Mutations in a nanobody modelled against Gordonia NirD

A tryptophan on a strand of NirD, the small subunit of nitrite reductase from Gordonia, marked the site studied here, among neighbouring arginines, tyrosines and proline-containing loops. The binder was a 112-residue nanobody. All structures and binding outcomes below were computed, and none was measured.

Target sequence: MTVAARSTANEPADATTHPEAVPGQWVRACALADLAVGRGAGVLGPDFEQAALFRIPAVETDREAVVGRTRIYAIGNIDPFARAAVLSRGVTGDRAGEPTVASPLGKQVFSLRSGICLDDESMSVPSYAVRVVDDIVEVYFQRR

Starting nanobody: EVQLVESGGGLVQAGGSLRLSCVASGITDGDYFIAWYRQPPGNERDWVATIIQGQITYADSVKGRFTVSRDNAKNTLYLQMNSLEPEDTATYYCWDINNEIWGQGTLVTVSS

Predicted complex (target, then binder):
Amino acid sequence: MTVAARSTANEPADATTHPEAVPGQWVRACALADLAVGRGAGVLGPDFEQAALFRIPAVETDREAVVGRTRIYAIGNIDPFARAAVLSRGVTGDRAGEPTVASPLGKQVFSLRSGICLDDESMSVPSYAVRVVDDIVEVYFQRR
Amino acid sequence: EVQLVESGGGLVQAGGSLRLSCVASGITDGDYFIAWYRQPPGNERDWVATIIQGQITYADSVKGRFTVSRDNAKNTLYLQMNSLEPEDTATYYCWDINNEIWGQGTLVTVSS
């Protein structure tokens, strides 16, 4: 058993910077098991920001995270055409391999990867980083 | 084992251009999303731009002058900086959002 701690007084100063602040926060959304494949779920972030979280079957060519043969995406939940938080209730699909969700109100189709409206590229919703840690799905909300 | 390495920094005159690279290694699985930050001398680190798959967002101070692009085959993110000003002088960092890893930074000095 070591009876004395070594002093760190002689270590050189760290010349590299350590980040002062994390640019945003990860929000714990739900257990992975509770996120049904092909279905969406709403996630409330800081300052009433809302994301729509989707679990989609993975394809052979996916180069991104695959969890249980599925991919997880998050985009803004507010449909910019209808101005309503409804995209989590939209119909998922694909266009030529691009995963999509169609608004339940206006039928406009959004890319789950980029948040861009495929029917009107001047319109978009935010995209959010997602991850799974200890079987919990987390969504990243950036601060500006 | 995840590492981010920035490069391409240097001294450039005002009005000039520079392209920075961020090369990711050690990331074998999963999504990774990247942001660019910069730290001016003696100041806190400021957000520059974020790329999440196909969506790119920019800080107001760099909109129209800086462009982010990605080469997935090389696991490399680029920051093209045009119309550089002395206020753009900083150490530039990339940040891996999912793994919460900073690169070591590359210094950009813009002289007037």
């Amino acid at each position: 058993m070591t009876v004395a701690a070594r002093s760190t007084a002689n270590e050189p100063a760290d010349a590299t910077t350590h980040p002062e602040a994390v640019p945003g926060q990860w929000v714990r959304a739900c257990a992975l098991a509770d996120l049904a494949v092909g279905r969406g779920a709403g996630v409330l972030g800081p300052d009433f920001e809302q994301a729509a979280l989707f679990r989609i079957p993975a394809v052979e060519t996916d180069r991104e995270a695959v969890v249980g043969r599925t991919r997880i995406y998050a985009i803004g939940n507010i449909d910019p055409f209808a101005r309503a938080a409804v995209l989590s209730r939209g119909v998922t699909g694909d266009r030529a391999g691009e995963p999509t969700v169609a608004s339940p109100l206006g039928k406009q189709v959004f890319s789950l990867r980029s948040g861009i409206c495929l029917d009107d590229e001047s319109m978009s919703v935010p995209s959010y980083a997602v991850r799974v840690v200890d079987d919990i799905v987390e969504v990243y909300f950036q601060r500006r | 084992e995840v590492q981010l390495v920035e490069s391409g920094g240097g001294l450039v005159q005002a009005g000039g251009s520079l392209r920075l690279s961020c090369v990711a290694s050690g990331i074998t699985d999963g999504d990774y999303f990247i942001a660019w930050y910069r730290q001016p001398p003696g100041n806190e680190r400021d957000w520059v731009a974020t790329i999440i798959q196909g969506q790119i967002t920019y800080a107001d101070s760099v909109k129209g002058r800086f462009t982010v692009s990605r080469d997935n085959a090389k696991n490399t993110l680029y920051l093209q900086m045009n119309s550089l000003e002395p206020e753009d002088t900083a150490t530039y960092y990339c940040w891996d959002i999912n793994n919460e890893i900073w690169g070591q930074g590359t210094l950009v000095t813009v002289s007037s």

Residues were numbered sequentially along each chain, without an antibody numbering scheme. Each mutation was made in the nanobody and compared with the parent sequence, meaning the best design up to that point.

E100Q removed the charge from a CDR3 glutamate that formed a salt bridge with target R131 and a hydrogen bond with target W26. The mutant was predicted to bind far more loosely than the parent sequence. It could not be placed reliably, which suggested that the charge helped anchor the loop.

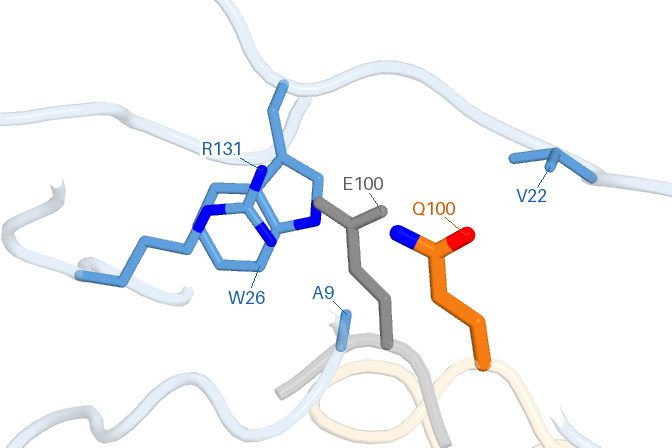
E100Q near target W26 and R131, with the old side chain gray, the new one orange and target residues blue. Each close-up shows one of several predicted models, with close polar atoms joined by dashes; the discussion ignores those that don't recur across predictions.

E100R reversed the charge of the same partner of target R131 and W26. The computed consequence for complex formation was a large loss. Again no dependable pose emerged, and arginine would probably have repelled R131.

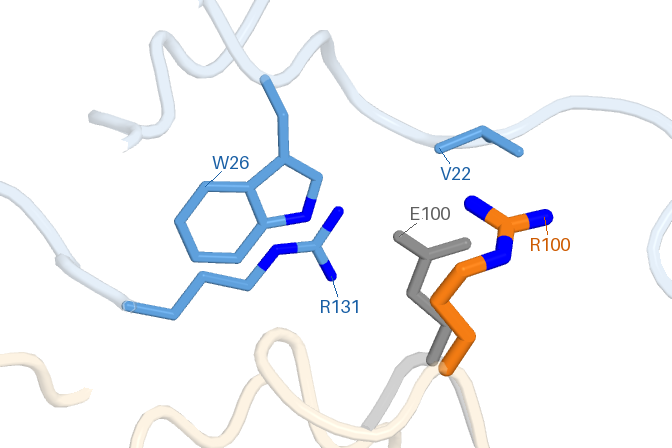
E100R laid onto the earlier pose, with target V22, W26 and R131.

D31V replaced a CDR1 aspartate that paired with target R71 and hydrogen-bonded to the A65 backbone, although it lay against the like-charged E64. As modelled, this was a loss for binding. Valine found no lasting contact, the nanobody shifted, and its N98 lost its hydrogen bonds. The aspartate's polar contacts apparently outweighed the nearby repulsion.

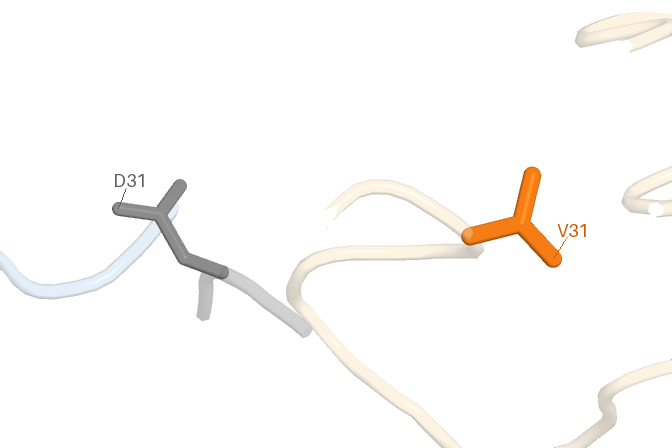
D31V, with the old binder laid onto the new pose and no target residue close enough to draw.

I97R changed a CDR3 isoleucine that rested on target W26 and Y140. According to the structural model, binding decreased sharply. The mutant's position was uncertain, plausibly because a long, charged side chain suited neither this aromatic patch nor the adjacent R131.

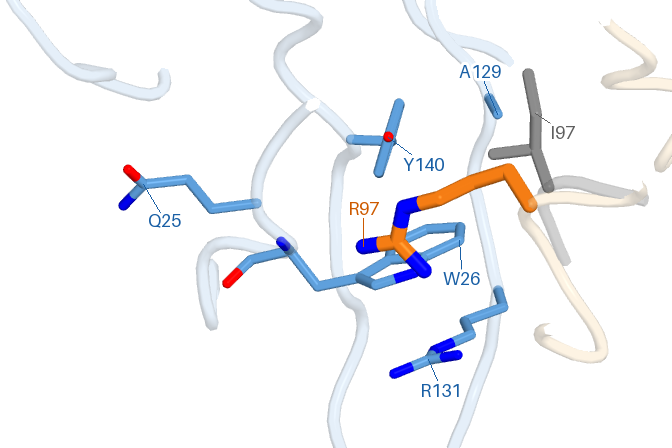
I97R laid onto the earlier pose, with target W26, R131 and Y140.

N98Q lengthened a CDR3 residue that hydrogen-bonded to the target's V130 backbone and, through its own backbone, to R131. The mutant was predicted to be a tighter binder and became the parent sequence. Both bonds persisted in a shifted pose, while nanobody D31 paired with target R113 and nanobody W95 reached target Y140. The extra methylene may have allowed a better overall fit.

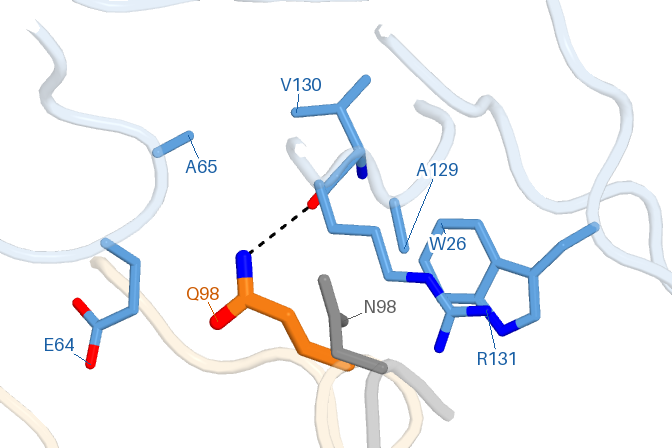
N98Q with target W26, A129, V130 and R131.

Q55P altered a CDR2 glutamine that hydrogen-bonded to the backbone of target S114, V125 and S127 and lay against P126 and S127. The modelled effect on complex formation was a loss. The pose moved and proline touched only target I116, consistent with its inability to donate hydrogen bonds.

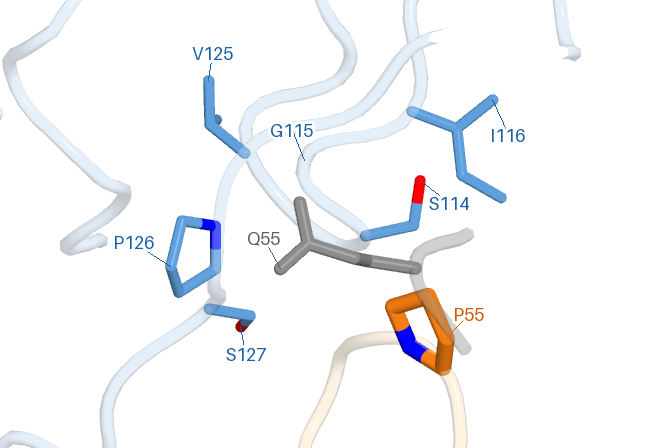
Q55P with target S114, I116, V125, P126 and S127.

Q98E exchanged the amide bonded to the target's V130 backbone for a carboxylate. In the prediction, this was a large loss for binding. Glutamate kept the backbone bond to target R131 and lay against it, but the V130 bond disappeared, as did the contact of nanobody W95 with target Y140. A hydrogen-bond donor seemed more useful here than a negative charge.

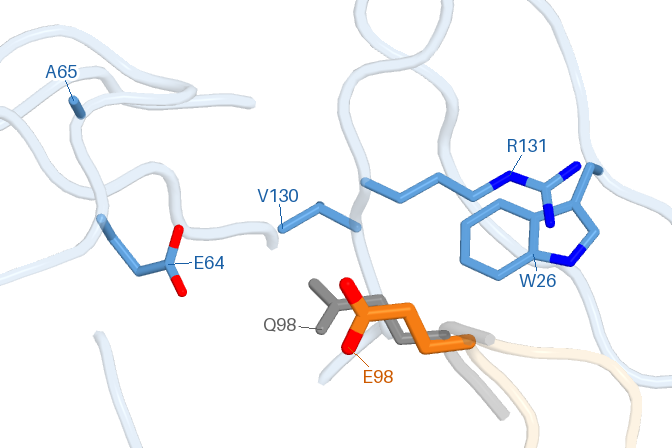
Q98E with target W26, V130 and R131.

Q53R replaced a CDR2 glutamine that leaned on target R113. The model indicated greatly increased binding, and the mutation was carried forward. In the adjusted pose, arginine hydrogen-bonded to the backbone of target I72 and lay against Y73 and R113. Its reach and donor groups evidently compensated for the nearby positive charges of target R71 and R113.

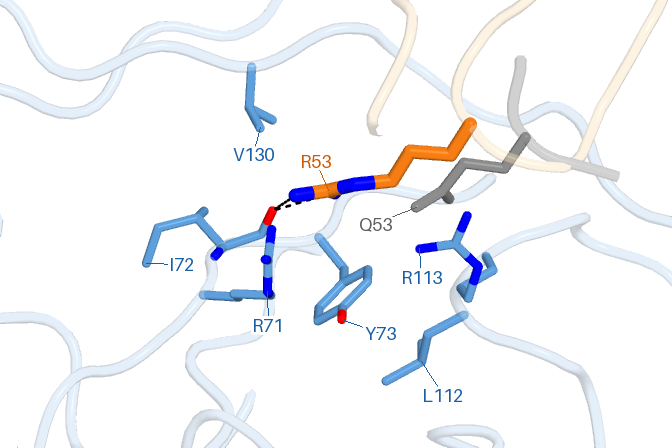
Q53R with target R71, I72, Y73 and R113.

Q55I put a branched hydrocarbon in place of the glutamine bonded to target S114, V125 and S127. The resulting nanobody was predicted to bind much more loosely. Isoleucine retained only a contact with S114, and in the shifted pose nanobody G54 lost its backbone bond to target R113. As with proline, the missing amide was the likely cause.

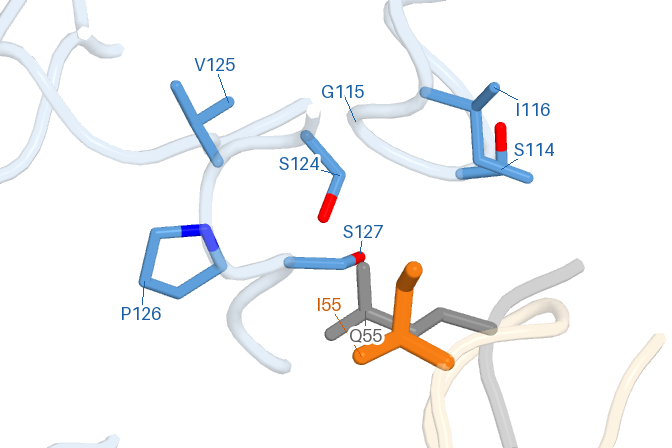
Q55I with target S114, V125, P126 and S127.

Q98L substituted a nonpolar side chain at the position bonded to target V130 and R131. The computed result was a loss in complex formation. Leucine settled against target W26 without either bond, and the pose change separated nanobody R53 from the target's I72 backbone. Hydrophobic contact appeared a poor substitute for the amide.

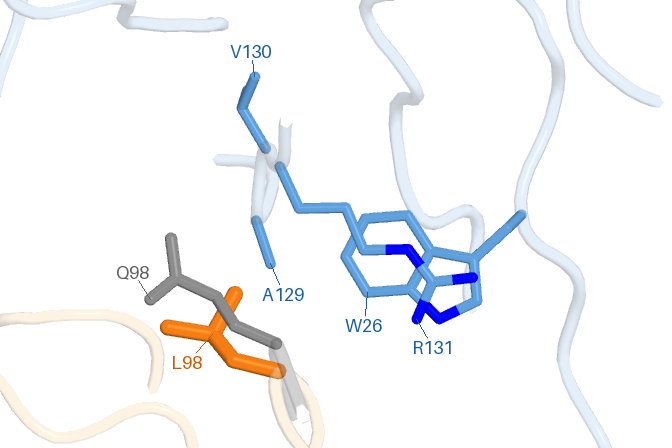
Q98L with target W26, V130 and R131.

G54E added a side chain to a CDR2 glycine whose backbone bonded to that of target R113. As modelled, it was a gain for binding, and the mutant became the parent sequence. Glutamate preserved the bond and lay against target R113 and S114, while framework R45 and W47 reached target P19 and R144, respectively. The added surface probably helped, although nanobody W95 left target Y140.

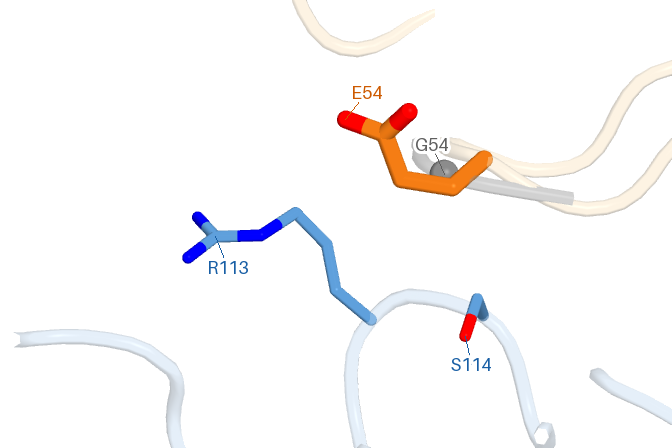
G54E with target R113 and S114.

Q98Y introduced an aromatic ring in place of the glutamine bonded to target V130 and R131. According to the model, binding decreased. Tyrosine kept the V130 bond and touched target W26, A129, V130 and R131, but its backbone bond to R131 was lost. Its bulk seemingly displaced the nanobody, whose R53 and E54 also lost their bonds to the target backbone.

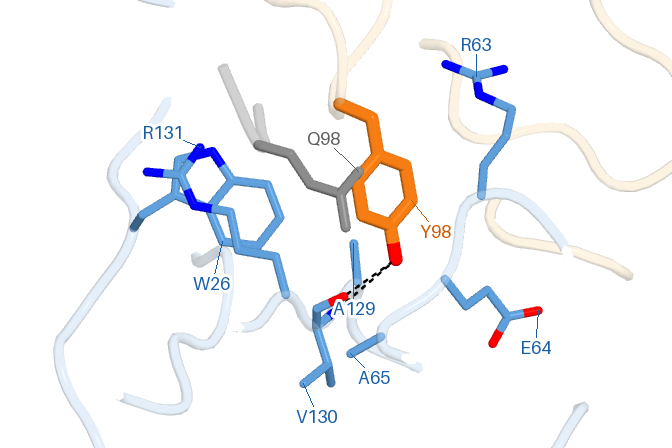
Q98Y with target W26, A129, V130 and R131.

R53D shortened and reversed the charge of the residue that reached target I72 and Y73. The mutant was predicted to be a looser binder. Aspartate formed a salt bridge with target R71 and touched R113, but gave up I72 and Y73, and nanobody Q98 lost its bond to target V130. Matching the local charge apparently mattered less than arginine's own contacts.

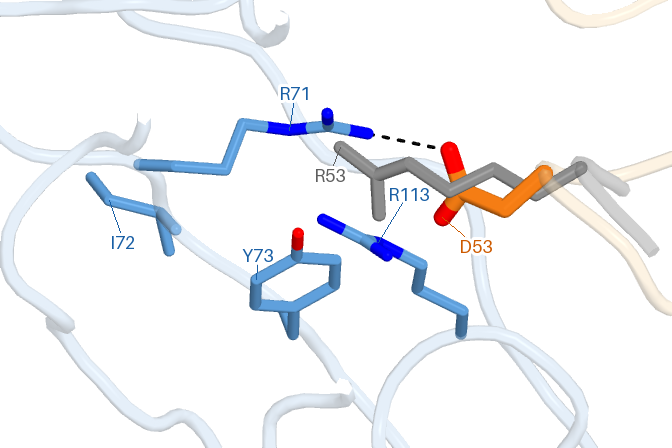
R53D with target R71, I72, Y73 and R113.

I52P changed a CDR2 isoleucine that lay along target S127, Y128 and A129. The predicted consequence was a large loss of binding. Proline only grazed S127, and nanobody R53 and E54 lost their bonds to the target backbone. The constrained ring may have both left a gap and distorted the loop.

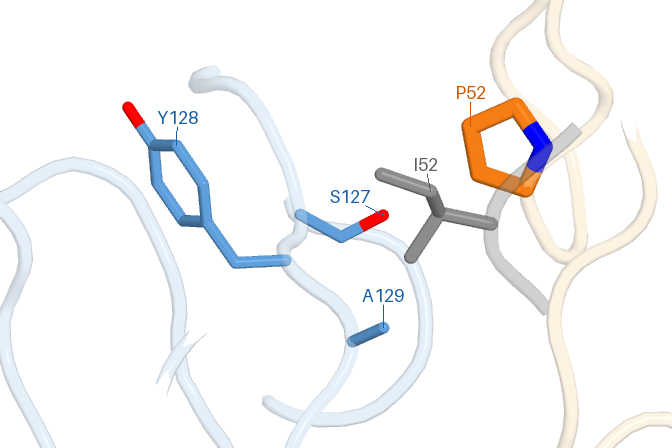
I52P with target S127, Y128 and A129.

I52W enlarged the same side chain on target S127, Y128 and A129. In the model, this was a severe loss for binding. Tryptophan hydrogen-bonded to S127 and still touched the other two, but framework R45 left target P19 and framework W47 left target Q142 and R144. The ring was probably too large for the original seating.

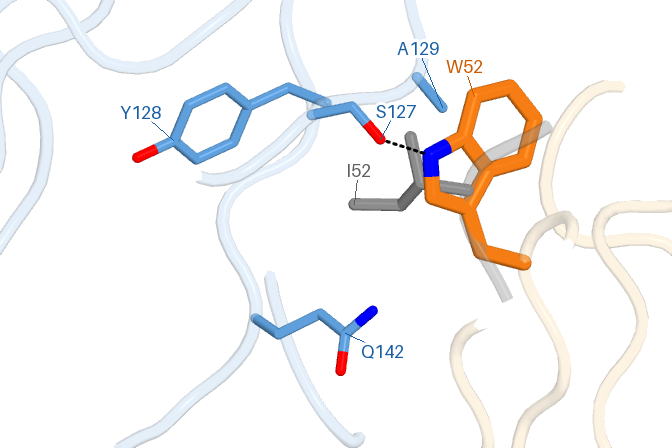
I52W with target S127, Y128, A129 and Q142.

I52V trimmed one carbon from the isoleucine facing target S127, Y128 and A129. Modelled binding was essentially unaffected, and the parent sequence was retained. Despite a shift in pose, valine touched the same residues, suggesting that a compact, branched side chain sufficed.

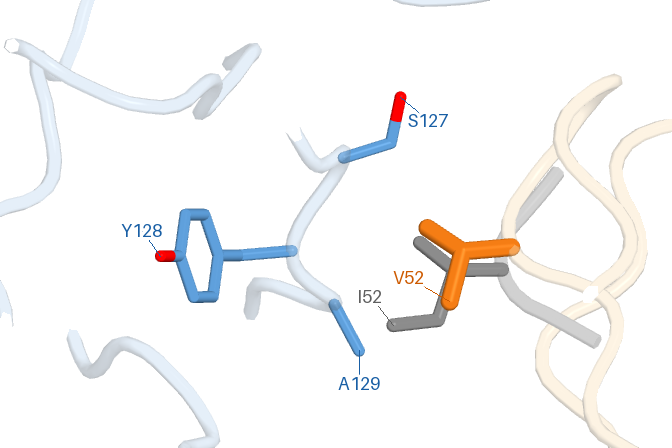
I52V with target S127, Y128 and A129.

R53Y placed an aromatic ring where arginine met target I72 and Y73. The mutant was predicted to bind far more loosely. Tyrosine kept both contacts and added target E64 and R113, while nanobody R45 left target P19 and nanobody E54 left target S114. These changes did not readily explain so large a loss, but the I72 bond alone was evidently not enough.

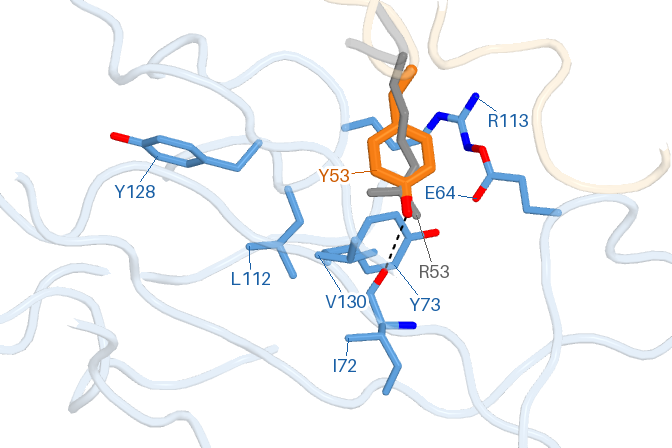
R53Y with target E64, I72, Y73 and R113.

E54D shortened the glutamate lying against target R113 and S114. The computed effect on complex formation was negligible, and the mutation was not kept. Aspartate preserved the backbone bond and added a salt bridge with R113, but approached the like-charged target E98, and nanobody R45 left target P19. These effects may have cancelled.

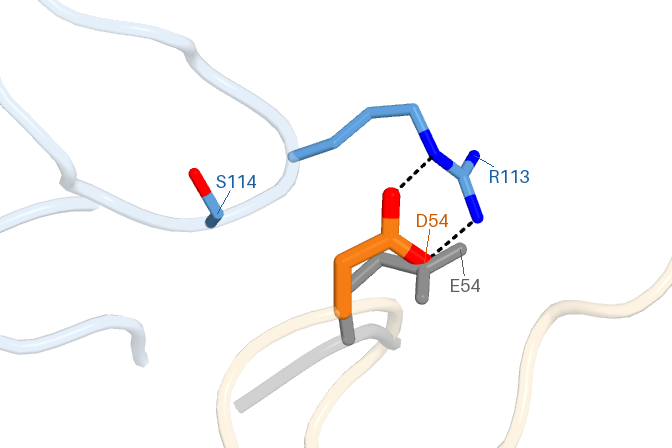
E54D with target R113 and S114.

The best design overall was Q53R/G54E/N98Q, which had a confidently modelled interface and was predicted to bind far better than the starting nanobody.

Final nanobody: EVQLVESGGGLVQAGGSLRLSCVASGITDGDYFIAWYRQPPGNERDWVATIIREQITYADSVKGRFTVSRDNAKNTLYLQMNSLEPEDTATYYCWDIQNEIWGQGTLVTVSS

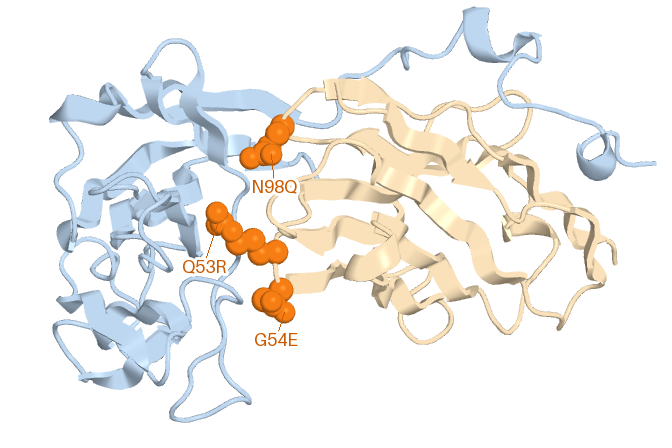
The final complex, with the target pale blue, the binder pale orange and side chains that differ from the start shown as orange spheres.

Taken together, the predictions favored a nanobody that gripped NirD's exposed backbone with both CDR2 and CDR3. In CDR2, they favored isoleucine or valine at 52 against target S127 to A129, arginine at 53 reaching target I72 and Y73, an acidic residue at 54 beside target R113, and glutamine at 55 bonding to the S114, V125 and S127 backbone. In CDR3, they favored isoleucine at 97 on target W26 and Y140, glutamine at 98 for the V130 backbone, and glutamate at 100 opposite target R131. Nanobody F33, Y37, R45, W47, T50, W95 and W102 completed the interface but were not varied.

The predictions disfavored removing the negative charge at 31 or 100, arginine at 97, replacing the amides at 55 and 98, proline or tryptophan at 52, and aspartate or tyrosine at 53. Extra local contacts from bulky rings accompanied weaker predicted binding, with contacts lost elsewhere in the interface.